Engineer: A lysine in a lysine-rich loop stands out at this site on a BTB domain-containing protein from Caenorhabditis nigoni. The binder is a nanobody, numbered sequentially rather than by an antibody scheme.

Target: MLYGESAIDDSTVEGILHIGDMYATPMVVRKCEEFLLEKSKKSAKKLLEMVARYNLENLKQKCMSEIKTVADIQAVLPSNVEDLDHQILAELFKKSISLH

Starting binder: QVQLVESGGGLVQAGGSLRLSCAASGLTEDLNLMGWFRQAPGKEREFVAAIAYDGDANYADSVKGRFTISRDNSKNTQYLQMNSLKPEDTAVYYCAATRSIFGLTVESYDYWGQGTQVTVSS

Analyst: The structures are computed rather than measured, so every effect on binding is a prediction too.

Engineer: What happens to binding with I to N at position 101?

Analyst: It likely goes up, making this variant the incumbent. In CDR3, isoleucine rests against target A44, L47, C63 and E66. Asparagine keeps L47 and hydrogen-bonds to target K62 and the backbone of S40 and K42, suggesting that this spot rewards a polar partner.

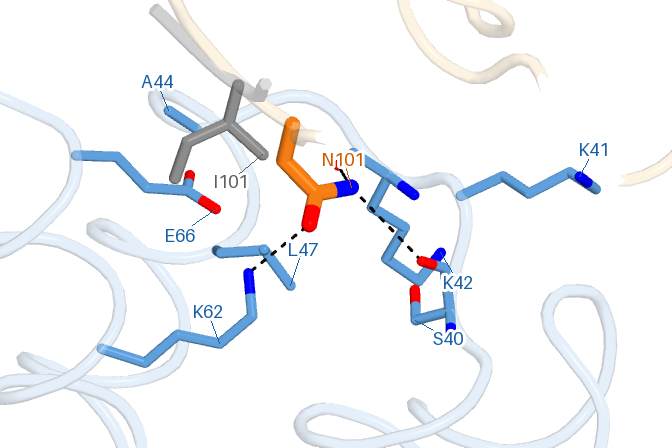
I to N at position 101 near target S40, K42 and K62, with the old side chain gray, the new one orange and target residues blue. Here and below, any dashes link polar atoms that lie close in one sampled model; the discussion ignores those that don't recur across predictions.

Engineer: Is D to E at position 54 predicted to improve on the incumbent?

Analyst: No, a large step backward. This CDR2 aspartate hydrogen-bonds to the side chain and backbone of target S43. Glutamate yields no reliable pose, so its extra carbon may spoil that fit despite the shared charge.

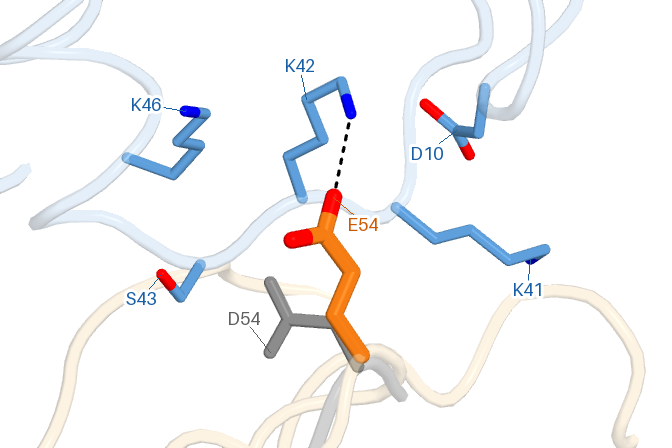
D to E at position 54 near target K42 and S43.

Engineer: Label S to L at position 100 as gain, loss or neutral.

Analyst: A predicted gain, and it carries forward. Serine in CDR3 only grazes target E66, whereas leucine lies against it, plausibly covering its carbon stem. Binder L31 and N101 also gain backbone hydrogen bonds to target K41 and A44, respectively.

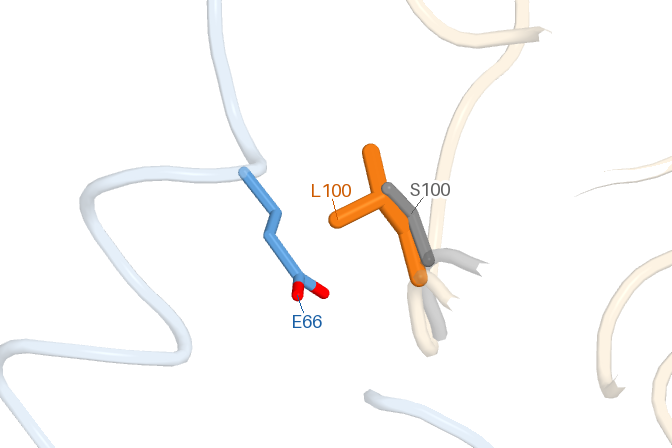
S to L at position 100 beside target E66.

Engineer: If the binder carried D to N at position 56, would it bind more strongly?

Analyst: No, it is expected to weaken. Both residues touch target S43 from CDR2, but neutral asparagine loses the salt bridge to target K45. With the shape nearly unchanged, charge is the probable cause.

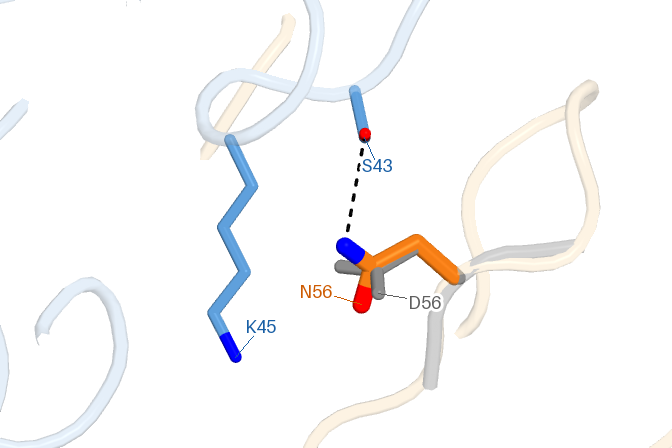
D to N at position 56 near target S43 and K45.

Engineer: Estimate the effect of D to N at position 54 with F to Y at position 102.

Analyst: It likely impairs binding severely. In the incumbent, D54 holds target S43, while F102 in CDR3 nestles among target A44, E66, I67, D72, A75 and V76. The variant cannot be placed with confidence, and neither swap can be blamed alone.

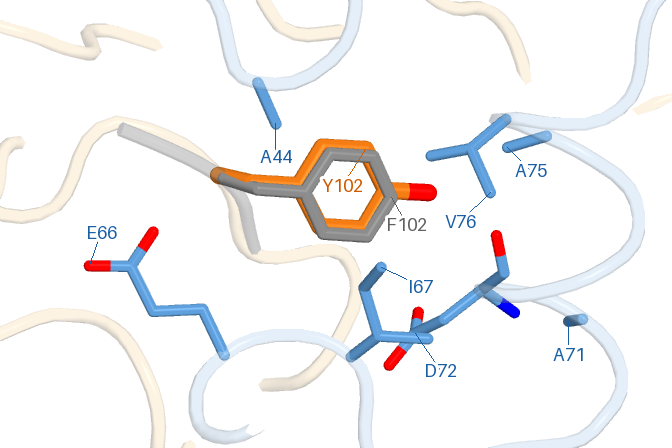
F to Y at position 102, overlaid on the earlier design's pose, near target I67, D72 and V76.

Engineer: What happens with D to G at position 54?

Analyst: Binding likely drops sharply, and no dependable pose emerges. Glycine has no side chain to bond with target S43. Taken with glutamate, this suggests that the position needs a polar group at aspartate's reach.

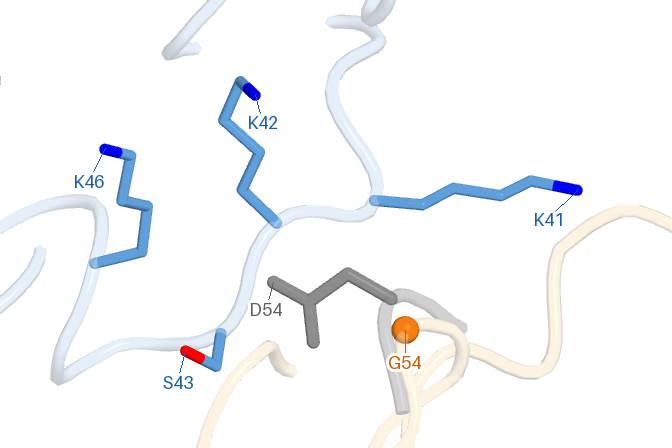
D to G at position 54 near target K42 and S43.

Engineer: Does N to K at position 32 with T to V at position 105 improve on the incumbent?

Analyst: Yes, a predicted improvement, and both swaps stay. In CDR1, asparagine bonds to the backbone of target K41. Lysine instead reaches the backbone of target E38 and S40, despite the like charge of target K62 nearby. Position 105 in CDR3 only skims the target either way. The contacts change more at 32, but the swaps' effects are not separated.

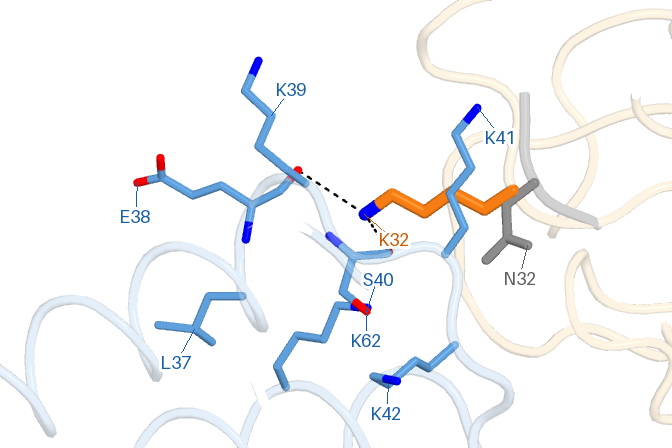
N to K at position 32 near target E38, S40, K41 and K62.

Engineer: Gain, loss or neutral for K to N at position 32 with F to W at position 102?

Analyst: A predicted loss. Asparagine gives up the bonds to target E38 and S40. Tryptophan keeps phenylalanine's neighbors and adds a hydrogen bond to target D72, while binder D54 loses one to target S43. Either swap could be responsible.

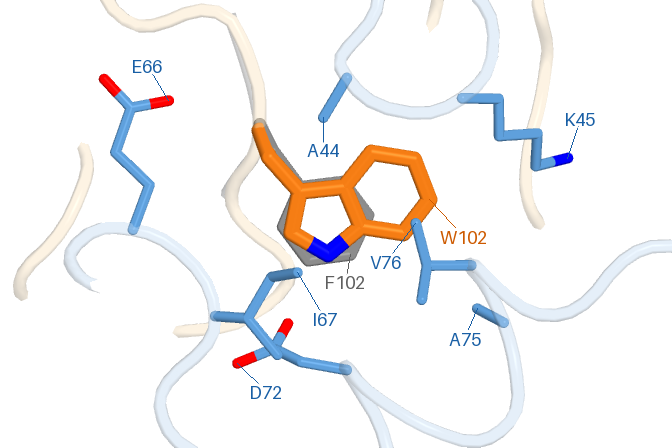
F to W at position 102 near target K45, I67 and D72.

Engineer: Would N to D at position 58 with F to W at position 102 strengthen binding?

Analyst: No, it is predicted to weaken greatly, with no trustworthy pose. N58 in CDR2 only brushes target A75, whereas binder F102 is closely surrounded. Added charge, added bulk or both may be at fault, and the contacts cannot say which.

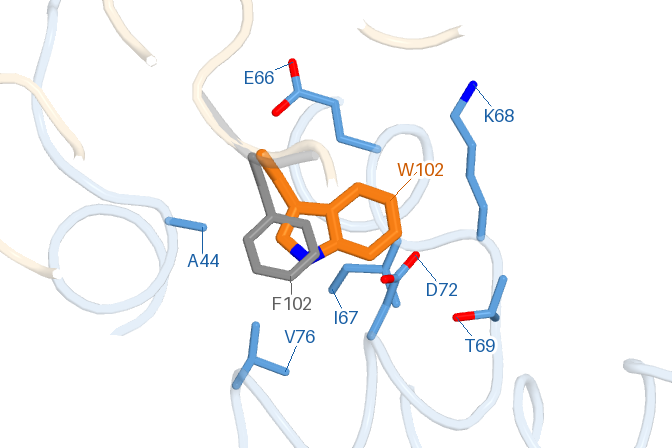
F to W at position 102, overlaid on the earlier design's pose, near target A44, I67 and V76.

Engineer: Estimate the effect of Y to Q at position 53 with S to Q at position 108.

Analyst: It likely impairs binding. In CDR2, Q53 still touches target K41. In CDR3, S108 hardly reaches target K68, while Q108 meets it and bonds to target D72 and the E66 backbone. However, binder E29 and K32 lose bonds to target K41 and E38, respectively, which may outweigh those additions.

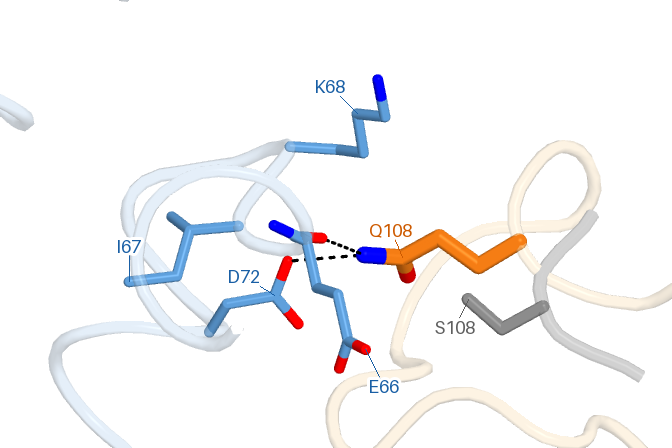
S to Q at position 108 near target E66, K68 and D72.

Engineer: What happens to binding with V to L at position 105?

Analyst: It likely stays put, so the incumbent keeps valine. Leucine makes fuller contact with target T69, but binder K32 loses its bond to target S40, and binder F102 loses touch with target I67. These changes may cancel out.

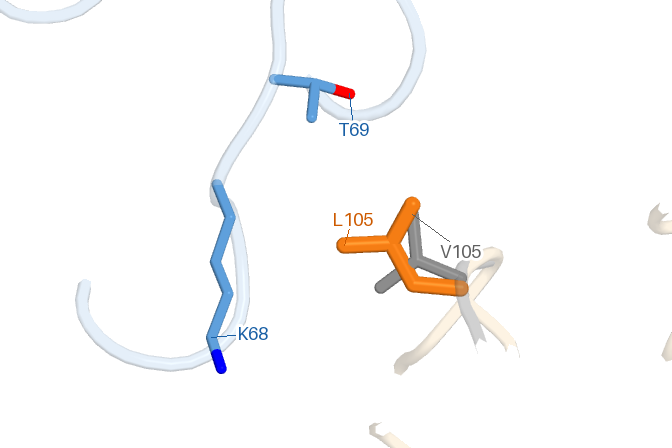
V to L at position 105 near target K68 and T69.

Engineer: Is K to Y at position 32 predicted to be an improvement?

Analyst: No, a step backward. Tyrosine lies along target K39, S40 and K41, trading lysine's bonds to the E38 and S40 backbone for one to K39. A flexible chain ending in an amine seems better suited to these backbone oxygens.

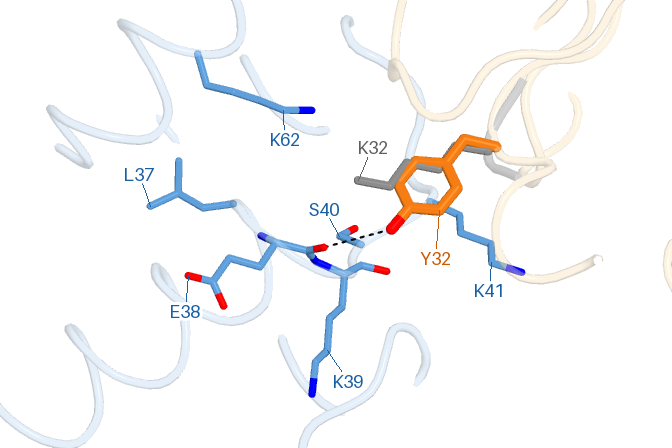
K to Y at position 32 near target E38, K39, S40 and K41.

Engineer: Label Y to I at position 53 as gain, loss or neutral.

Analyst: A large predicted loss. Tyrosine leans on target K41, and isoleucine gives no convincing pose. A flat ring may support the lysine's long chain better than a short, branched group does.

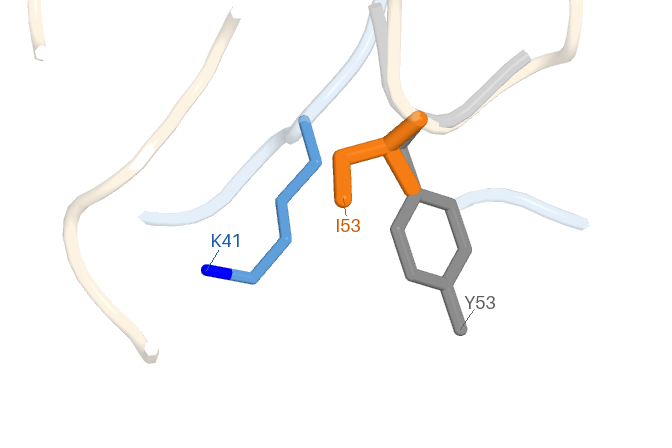
Y to I at position 53 beside target K41.

Engineer: If the binder carried N to F at position 101, would binding get stronger?

Analyst: No, it is expected to be far weaker. Phenylalanine touches target L47, K62 and E66 but cannot make asparagine's side-chain hydrogen bonds. Binder K32 also loses its bonds to target E38 and S40, so the ring may disturb the neighboring polar network.

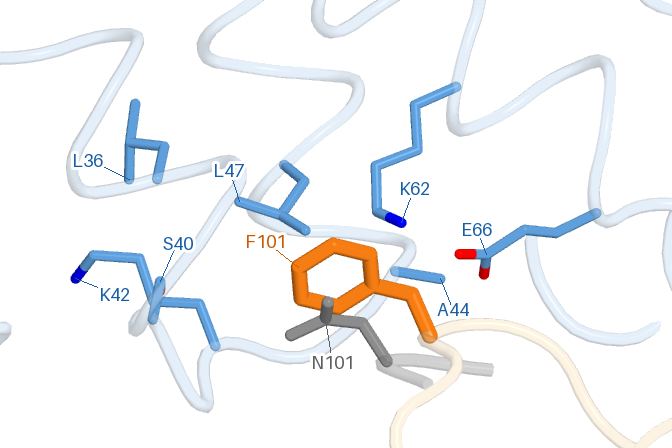
N to F at position 101 near target S40, L47, K62 and E66.

Engineer: Estimate whether Y to L at position 53 improves, impairs or maintains binding.

Analyst: It likely impairs it badly. Tyrosine's contact with target K41 gives way to an uncertain pose, as with isoleucine. Hydrophobicity alone appears insufficient here.

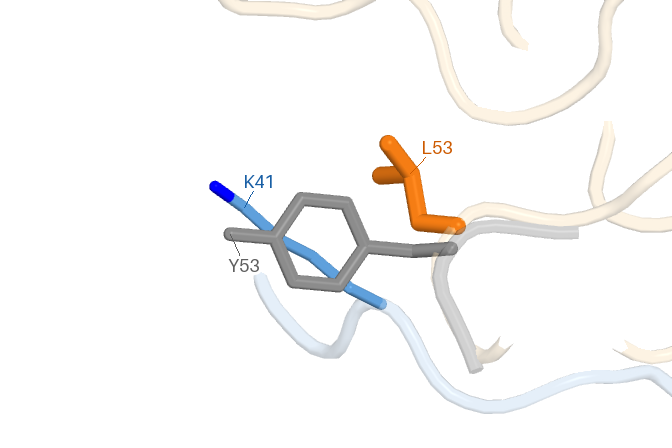
Y to L at position 53 beside target K41.

Engineer: What happens with Y to W at position 53 and N to I at position 101?

Analyst: Binding likely falls steeply. Tryptophan still meets target K41, but isoleucine forfeits the bonds to target S40, K42 and K62, and binder K32 loses much of its hold. That fits the earlier preference for N101, though tryptophan's share is unknown.

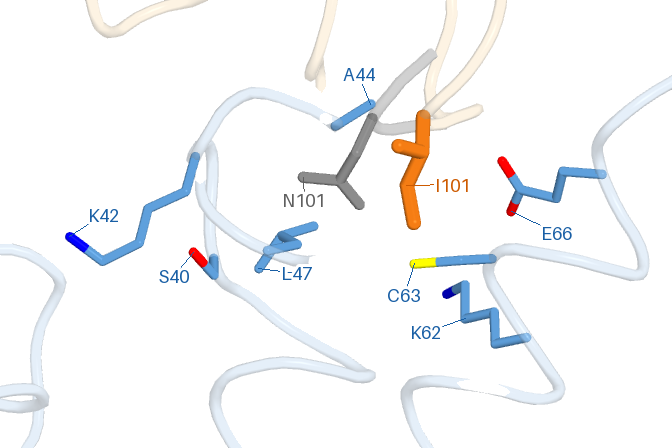
N to I at position 101 near target S40, K42, L47 and K62.

Engineer: Which design comes out best overall?

Analyst: The incumbent with K32, L100, N101 and V105, which is predicted to bind far better than the start.

Final binder: QVQLVESGGGLVQAGGSLRLSCAASGLTEDLKLMGWFRQAPGKEREFVAAIAYDGDANYADSVKGRFTISRDNSKNTQYLQMNSLKPEDTAVYYCAATRLNFGLVVESYDYWGQGTQVTVSS

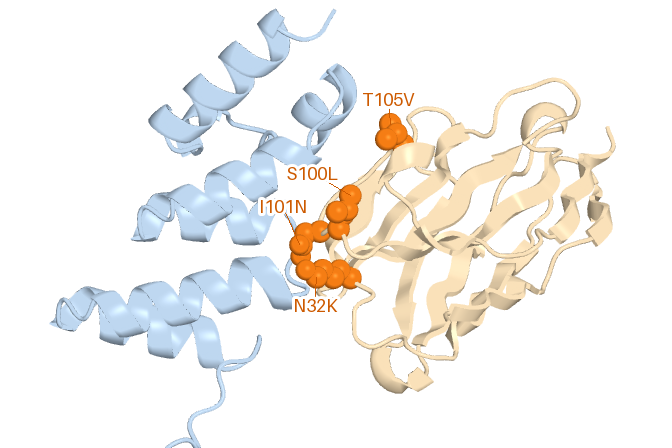
The final complex, with the target pale blue, the binder pale orange and side chains that differ from the start as orange spheres.

Engineer: What does this target want from a binder?

Analyst: The predictions favor hydrogen bonds to the target backbone from E38 to S43, supplied by a long amine at binder position 32, a compact amide at 101 and a short acid at 54. They also favor tyrosine at 53 against target K41, a negative charge at 56 facing target K45, and leucine at 100 over target E66. Binder F102 covers the largely nonpolar patch around target A44, I67 and V76, and larger rings there fare worse, though only paired with other swaps. Position 105 accepts valine or leucine. The predictions argue against hydrophobic residues at 101, branched aliphatic ones at 53, tyrosine at 32, neutralizing 56, and lengthening or removing the side chain at 54.